# Mutations in a nanobody modelled against ferrous iron transport protein A

The target was ferrous iron transport protein A from Eubacteriales, a small protein associated with bacterial iron uptake. Its site combined hydrophobic and acidic strand residues with neighbouring loops and helices.

Target sequence: MNFCSLDTVKIGKTSKIIDINCNQLIKRRLFDLGIIENSNITPVFRSPFKDPTAYLIRGTIIALRSEDTQKIIVTI

Starting nanobody: QVQLQESGGGLVQAGGSLRLSCAVSGIPVRLMSTYWYRQAPGKQRELVAIIKRTGTTLYADSAKGRFTISRDNTKNTVYLQMDNLKPEDTAVYYCNAISSDDEYWGQGTQVTVSS

Predicted structure:
Amino acid sequence: MNFCSLDTVKIGKTSKIIDINCNQLIKRRLFDLGIIENSNITPVFRSPFKDPTAYLIRGTIIALRSEDTQKIIVTI
Amino acid sequence: QVQLQESGGGLVQAGGSLRLSCAVSGIPVRLMSTYWYRQAPGKQRELVAIIKRTGTTLYADSAKGRFTISRDNTKNTVYLQMDNLKPEDTAVYYCNAISSDDEYWGQGTQVTVSS
Repeated sequence: MNFCSLDTVKIGKTSKIIDINCNQLIKRRLFDLGIIENSNITPVFRSPFKDPTAYLIRGTIIALRSEDTQKIIVTI
Repeated sequence: QVQLQESGGGLVQAGGSLRLSCAVSGIPVRLMSTYWYRQAPGKQRELVAIIKRTGTTLYADSAKGRFTISRDNTKNTVYLQMDNLKPEDTAVYYCNAISSDDEYWGQGTQVTVSS
């Protein structure tokens, strides 16, 4: 079991959320979407401009920017 | 301004122990999640221990059972107790702390474990 920030997870690799350190606005938005500790999350597509990245979580696709995903710690 | 400074590294024989400190100034450690990373020459940096703002601790498999992360809010310091050290633990150890607004890194402390 290894840990890293979510922004470093390779496309197609599923990880589990361990710690979310985003600001309160982003953290609330993630919570409302059901994105919490122990949720599985998979990067599925990276923008041609390399940011944002589309993530699959709970059967839904959401886009997150690296400034936020750098503050999300996952286990892979 | 926030500063993190690691100390406590050094040379130790296999089976020995070291206690690393991450002294934090400028913000209370209880408001941050704090992480210990290590990086051996030629290897990718790896996260070995986590203490969340809530006080919950988590460990990488390589550290589990041998390393203990702890926090002293009075001294504003996070510790990594490393026991039963192995040559494979040789690396530069970095503390990293993340608040809701910012991320901070120390400059690292060298740990060398001889066989």

No binder was made or assayed, and all structures and outcomes were computed. Numbering is sequential along each chain, not by an antibody scheme.

Initially, binder S33 and Y35 hydrogen-bonded to target D19 and N21, binder L47 and I50 lay against target F3, and binder K52 formed a salt bridge with target E37. Each design was built on, and compared with, the best so far, called the template.

## I98R and D102G

In CDR3, I98 rested against target N21 and K71, while D102 grazed K71. With I98R and D102G, predicted recognition improved, and this design became the template. R98 kept the N21 contact and G102 made no steady one, leaving the gain unexplained.

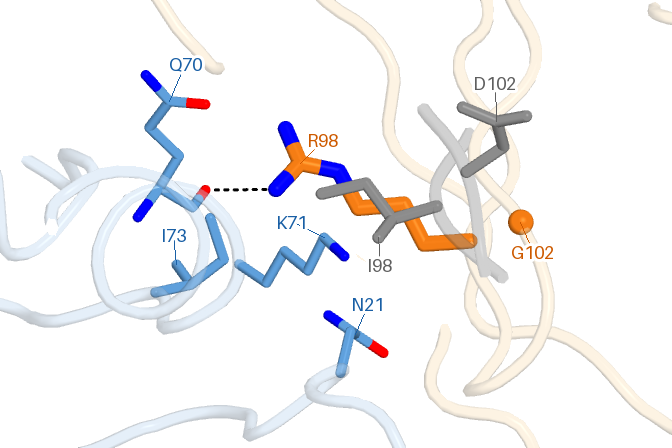
I98R and D102G near target N21, Q70, K71 and I73, with old side chains gray, new ones orange and target residues blue. In every panel, a dashed line is a polar contact in that particular model; the discussion ignores those that don't recur across predictions.

## R53W and Y59F

In CDR2, R53 lay near the like-charged target K27, and Y59 brushed F3. Relative to the template, R53W with Y59F made a poorer predicted binder. W53 found no steady partner and F59 only skimmed target M1 and F3, so removing the charge apparently brought no useful packing.

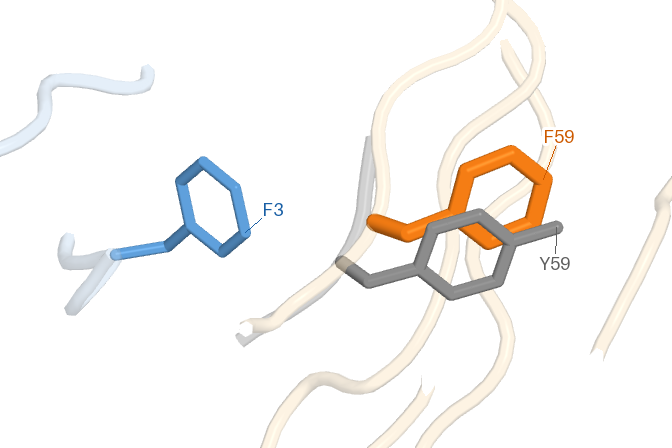
Y59F beside target F3.

## I50V and S100K

Binder I50 pressed on target F3, while S100 lightly met target residues 21–24. Predicted affinity for the I50V/S100K variant went down sharply. No reliable pose emerged; reduced hydrophobic contact or the added positive charge could have been responsible.

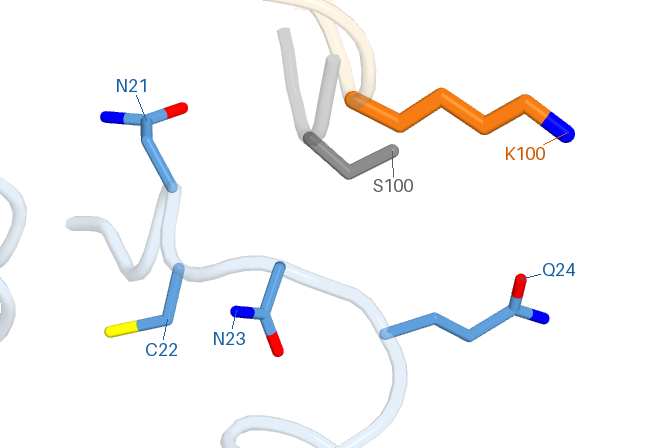
S100K, laid onto the earlier pose, near target N21 to Q24.

## S33G and R98T

Binder S33 hydrogen-bonded to target D19, and R98 leaned on N21. For the S33G/R98T variant, computed affinity declined steeply. The binder could not be placed with confidence, perhaps because the serine hydroxyl and the long arginine were removed together.

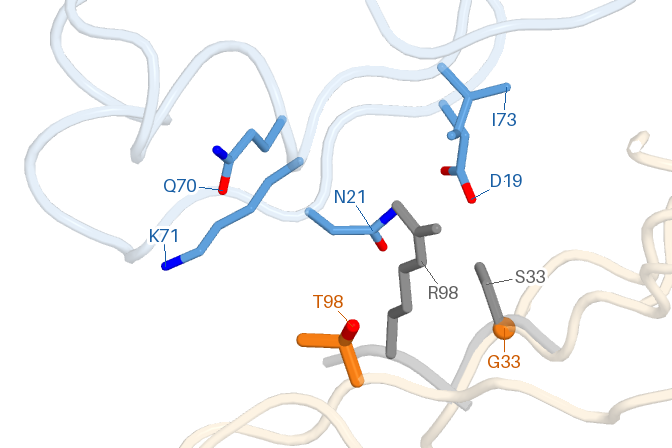
S33G and R98T, laid onto the earlier pose, near target D19, N21 and K71.

## Y35F and I50V

In CDR1, Y35 hydrogen-bonded to target D19 and N21 and contacted I73; binder I50 met target F3. Under Y35F and I50V, modelled engagement was greatly reduced. The pose was uncertain. Phenylalanine lacks tyrosine's hydroxyl and valine is shorter than isoleucine, so either may have mattered.

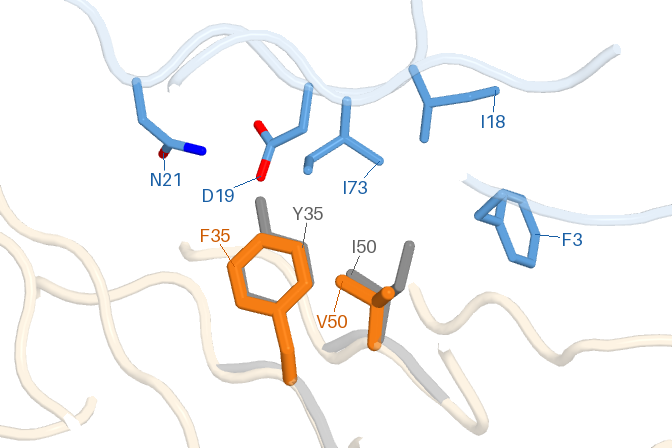
Y35F and I50V, laid onto the earlier pose, near target F3, D19, N21 and I73.

## Y35F and S100R

Binder Y35 bridged target D19 and N21, while S100 skirted residues 21–24. The Y35F/S100R variant was a far weaker predicted binder than the template. Again no dependable pose formed, implicating the hydroxyl, although Y35F was never examined alone.

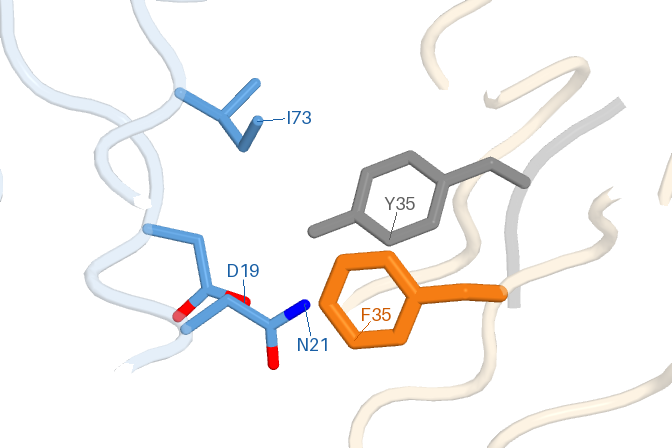
Y35F beside target D19, N21 and I73.

## Y59Q

Binder Y59 made only glancing contact with target F3. Once Y59Q was made, predicted recognition improved, and the mutation was retained. Q59 remained peripheral, but binder R53 gained a hydrogen bond to the target I20 backbone, suggesting an indirect benefit.

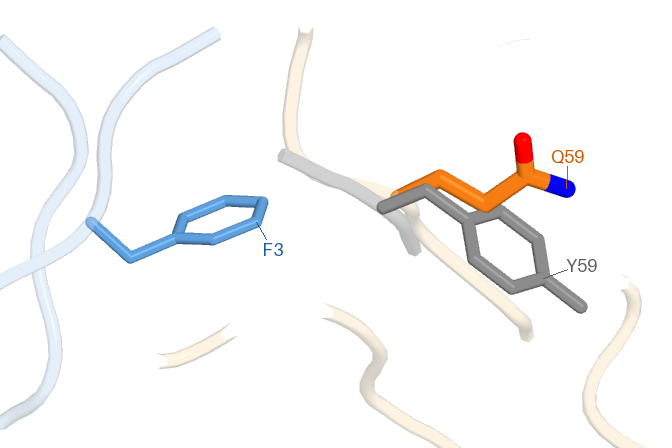
Y59Q beside target F3.

## Q59Y and E103Q

Binder Q59 grazed target M1 and F3, and E103 in CDR3 had no steady partner. Q59Y with E103Q made the nanobody a poorer predicted binder than the template. Neither position changed its contacts, but the result agreed with a preference for glutamine at 59.

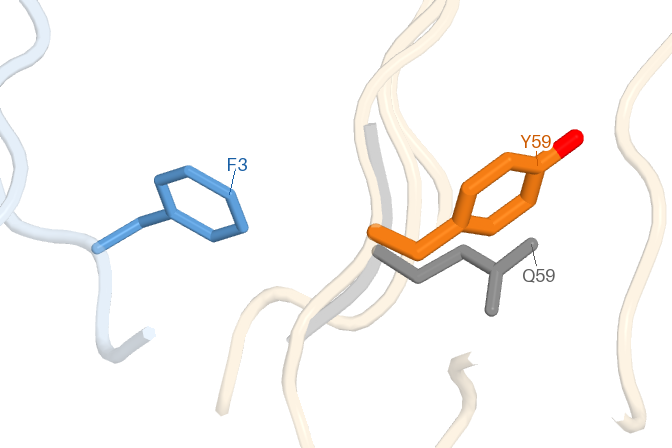
Q59Y beside target F3.

## S33D

Binder S33 shared a hydrogen bond with target D19. Predicted affinity for S33D fell sharply. The carboxylate lay near target D19 and E37, the pose shifted, and binder Y35 lost its contacts with target N21 and I73. Charge repulsion was the likely cause.

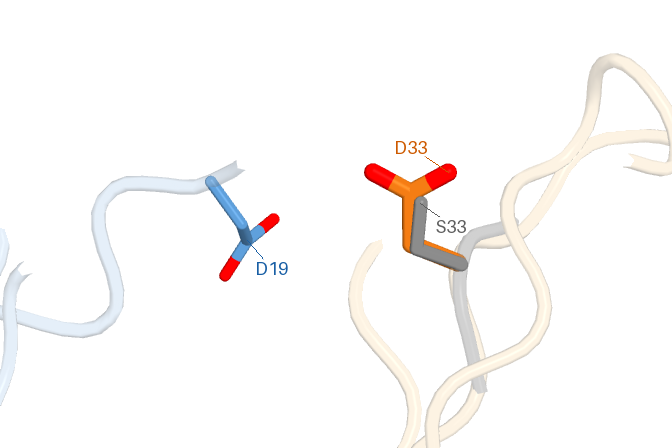
S33D near target D19, with the old binder laid onto the new pose.

## S100D and D101G

Binder S100 now rested on target N23, while D101 had no lasting contact. For the S100D/D101G variant, computed affinity improved, and both mutations entered the template. D100 contacted target N23 and Q24 and formed a salt bridge with K27, while G101 hydrogen-bonded to target N21, backbone to backbone. Complementary charge and glycine's flexibility may both have helped.

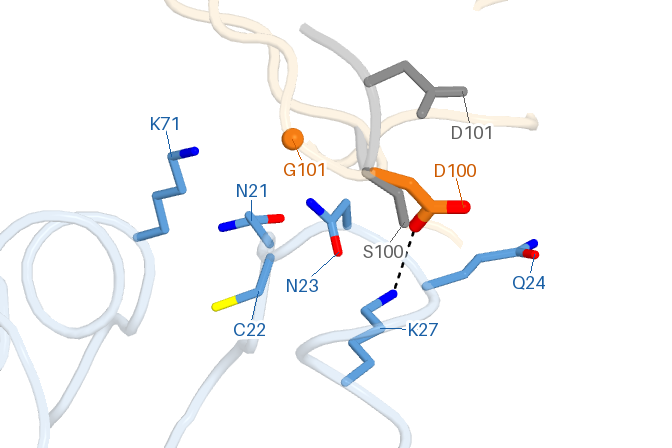
S100D and D101G near target N21, N23, Q24 and K27.

## L58I

In CDR2, L58 lay against target M1 and I18. L58I reduced modelled engagement. I58 kept target I18 but exchanged M1 for F3, so branching nearer the backbone perhaps fitted this patch less well.

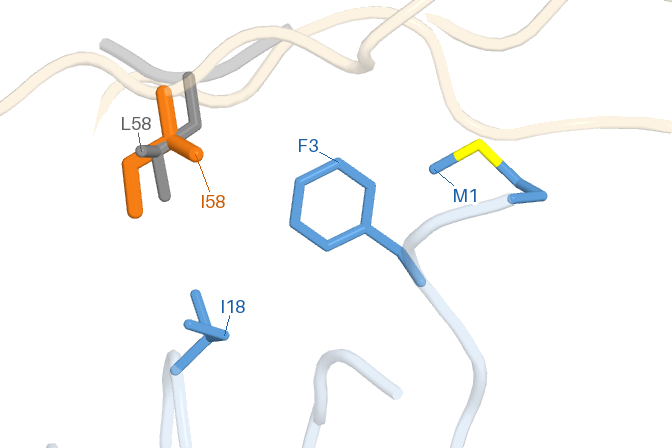
L58I beside target M1, F3 and I18.

## K52N and R53Y

Binder K52 paired with target E37 and bonded to the I18 backbone; R53 lay near target K27. The K52N/R53Y variant was predicted to be a much weaker binder. N52 hydrogen-bonded to both partners and Y53 contacted target D19 and I20, but the salt bridges to target E37 and K27 disappeared, plausibly outweighing the new packing.

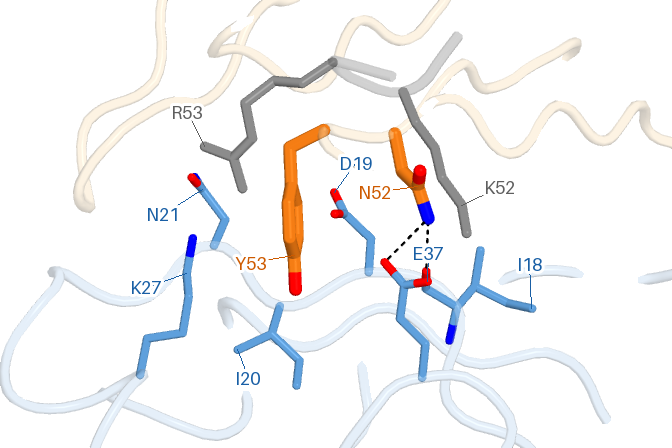
K52N and R53Y near target I18, D19, I20, K27 and E37.

## R53G and G101D

Binder R53 neighboured target K27, and G101 bonded to the target N21 backbone. With R53G and G101D, predicted recognition deteriorated greatly. Neither replacement held a steady contact. The lost backbone bond was a plausible cause, although glycine might also have loosened CDR2.

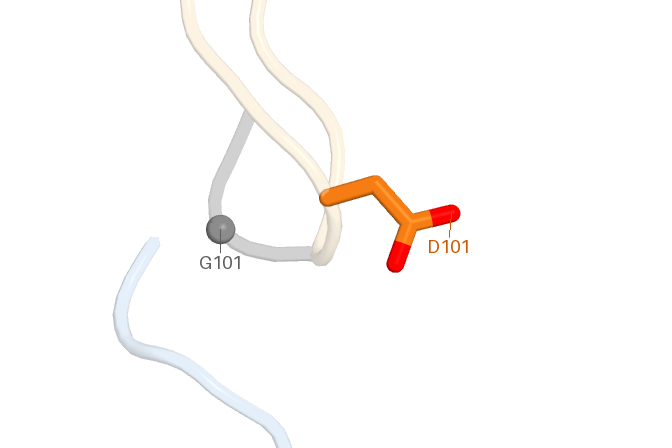
G101D, with the old binder laid onto the new pose and no target residue close enough to draw.

## R53I and Q59Y

Binder R53 sat near target K27, while Q59 brushed M1 and F3. Relative to the template, R53I with Q59Y made a roughly equivalent predicted binder, which was not retained. I53 had no steady partner. Binder D100 traded its salt bridge for a bond to the target Q24 backbone, and G101 gained one to target K71, so opposing effects may have cancelled.

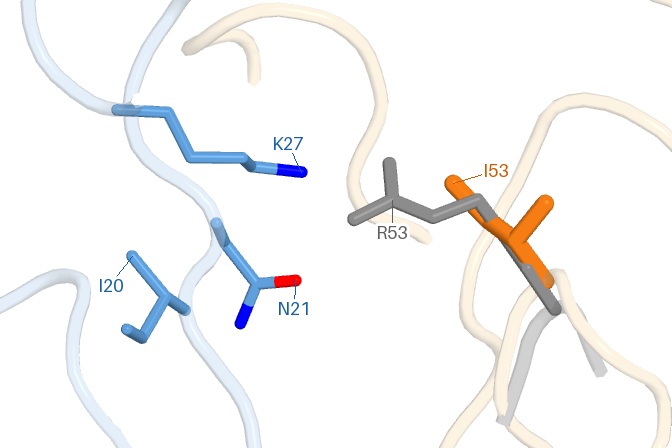
R53I near target I20, N21 and K27.

## Y35N and I50W

Binder Y35 engaged target D19, N21 and I73, and I50 met target F3. Predicted affinity for Y35N/I50W dropped steeply. No credible pose resulted; asparagine may have been too short, or tryptophan too bulky.

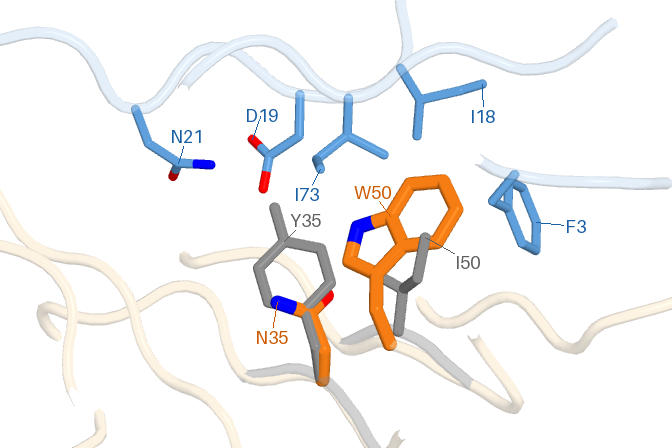
Y35N and I50W, laid onto the earlier pose, near target F3, D19, N21 and I73.

## R98L

Binder R98 rested against target N21. For R98L, computed affinity held about steady, and the template kept arginine. L98 also reached target K71 and I73 without evident benefit, suggesting that positive charge was dispensable here.

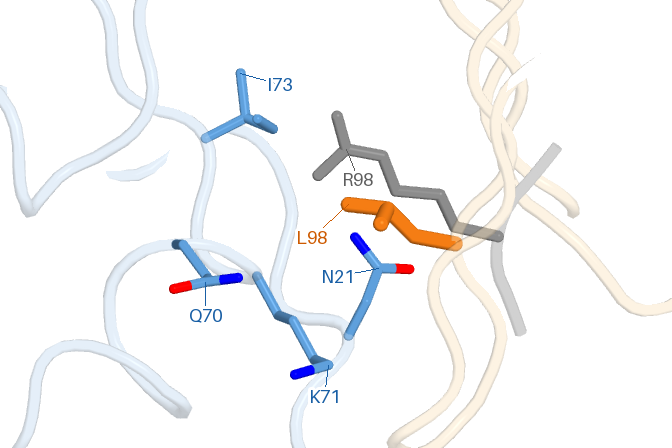
R98L near target N21, Q70, K71 and I73.

## L58P

Binder L58 contacted target M1 and I18. Modelled engagement was greatly reduced by L58P. Like isoleucine, proline exchanged target M1 for F3; its larger penalty may have reflected a constrained backbone lacking an amide hydrogen.

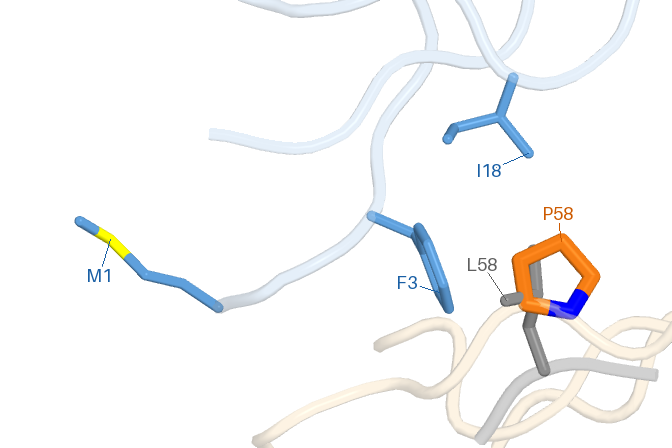
L58P beside target M1, F3 and I18.

## R53W and D100Q

Binder R53 lay near target K27, while D100 paired with that lysine and touched target N23 and Q24. The R53W/D100Q variant was a far weaker predicted binder. W53 merely grazed the target. Q100 hydrogen-bonded to target Q24, but the salt bridge and the bond from binder G101 to target N21 vanished, probably weakening the hold of CDR3.

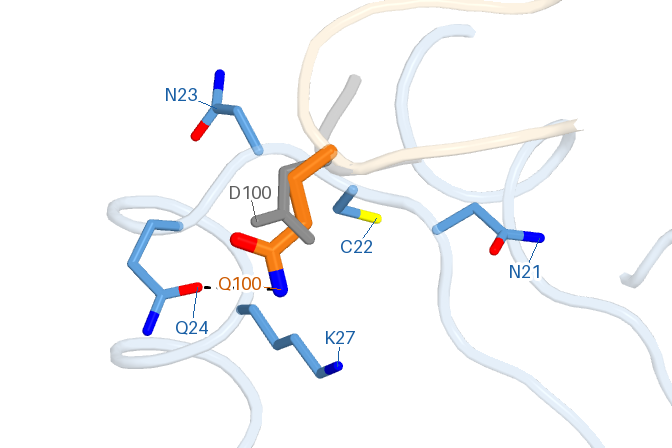
D100Q near target N21, N23, Q24 and K27.

## R53I and S99Q

Binder R53 neighboured target K27, and S99 scarcely reached target N21. With R53I and S99Q, predicted recognition improved, and both were retained. Neither new residue made steady contact. Binder D100 again traded its salt bridge for the target Q24 backbone, and G101 bonded to target K71. Relief of charge repulsion may have helped, previously masked by Q59Y, but neither mutation was isolated.

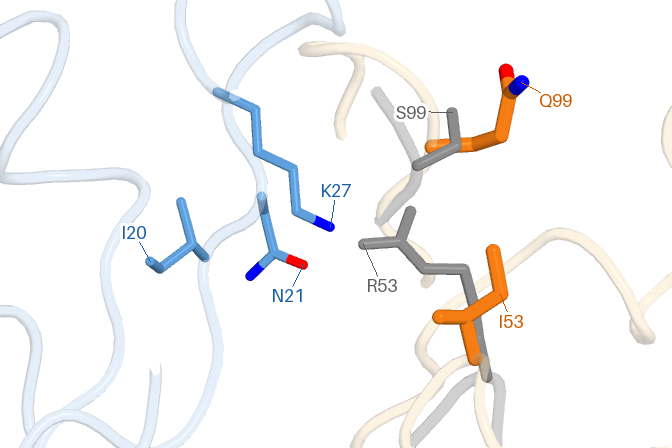
R53I and S99Q near target I20, N21 and K27.

## The resulting design and the target's preferences

This last design was the best overall, with far better predicted binding than the start and a confidently modelled interface. It carried R53I, Y59Q, I98R, S99Q, S100D, D101G and D102G.

Final sequence: QVQLQESGGGLVQAGGSLRLSCAVSGIPVRLMSTYWYRQAPGKQRELVAIIKITGTTLQADSAKGRFTISRDNTKNTVYLQMDNLKPEDTAVYYCNARQDGGEYWGQGTQVTVSS

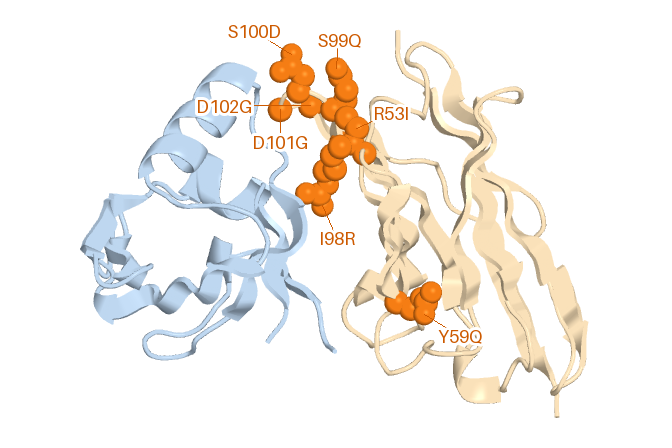
The final complex, with the target pale blue, the binder pale orange and side chains differing from the start as orange spheres.

The predictions favored neutral hydroxyls at binder S33 and Y35 facing target D19, with the tyrosine also reaching N21 and I73, and a positive K52 opposite target E37. Beside these, binder L47, I50 and A60 covered target F3, L58 met target M1 and I18, and D61 bonded to the target M1 backbone.

In CDR3, they favored arginine or leucine at 98 against target N21, aspartate at 100 beside target N23 and Q24, and glycine at 101 for backbone bonds to target N21 and K71. The salt bridge to target K27 appeared dispensable. At the periphery, glutamine was preferred to tyrosine at 59.

They disfavored an acid at 33 and isoleucine or proline at 58. Designs replacing Y35, I50, K52, D100 or G101, or placing glycine or an aromatic residue at 53, also fared worse, although that evidence came only from paired mutations.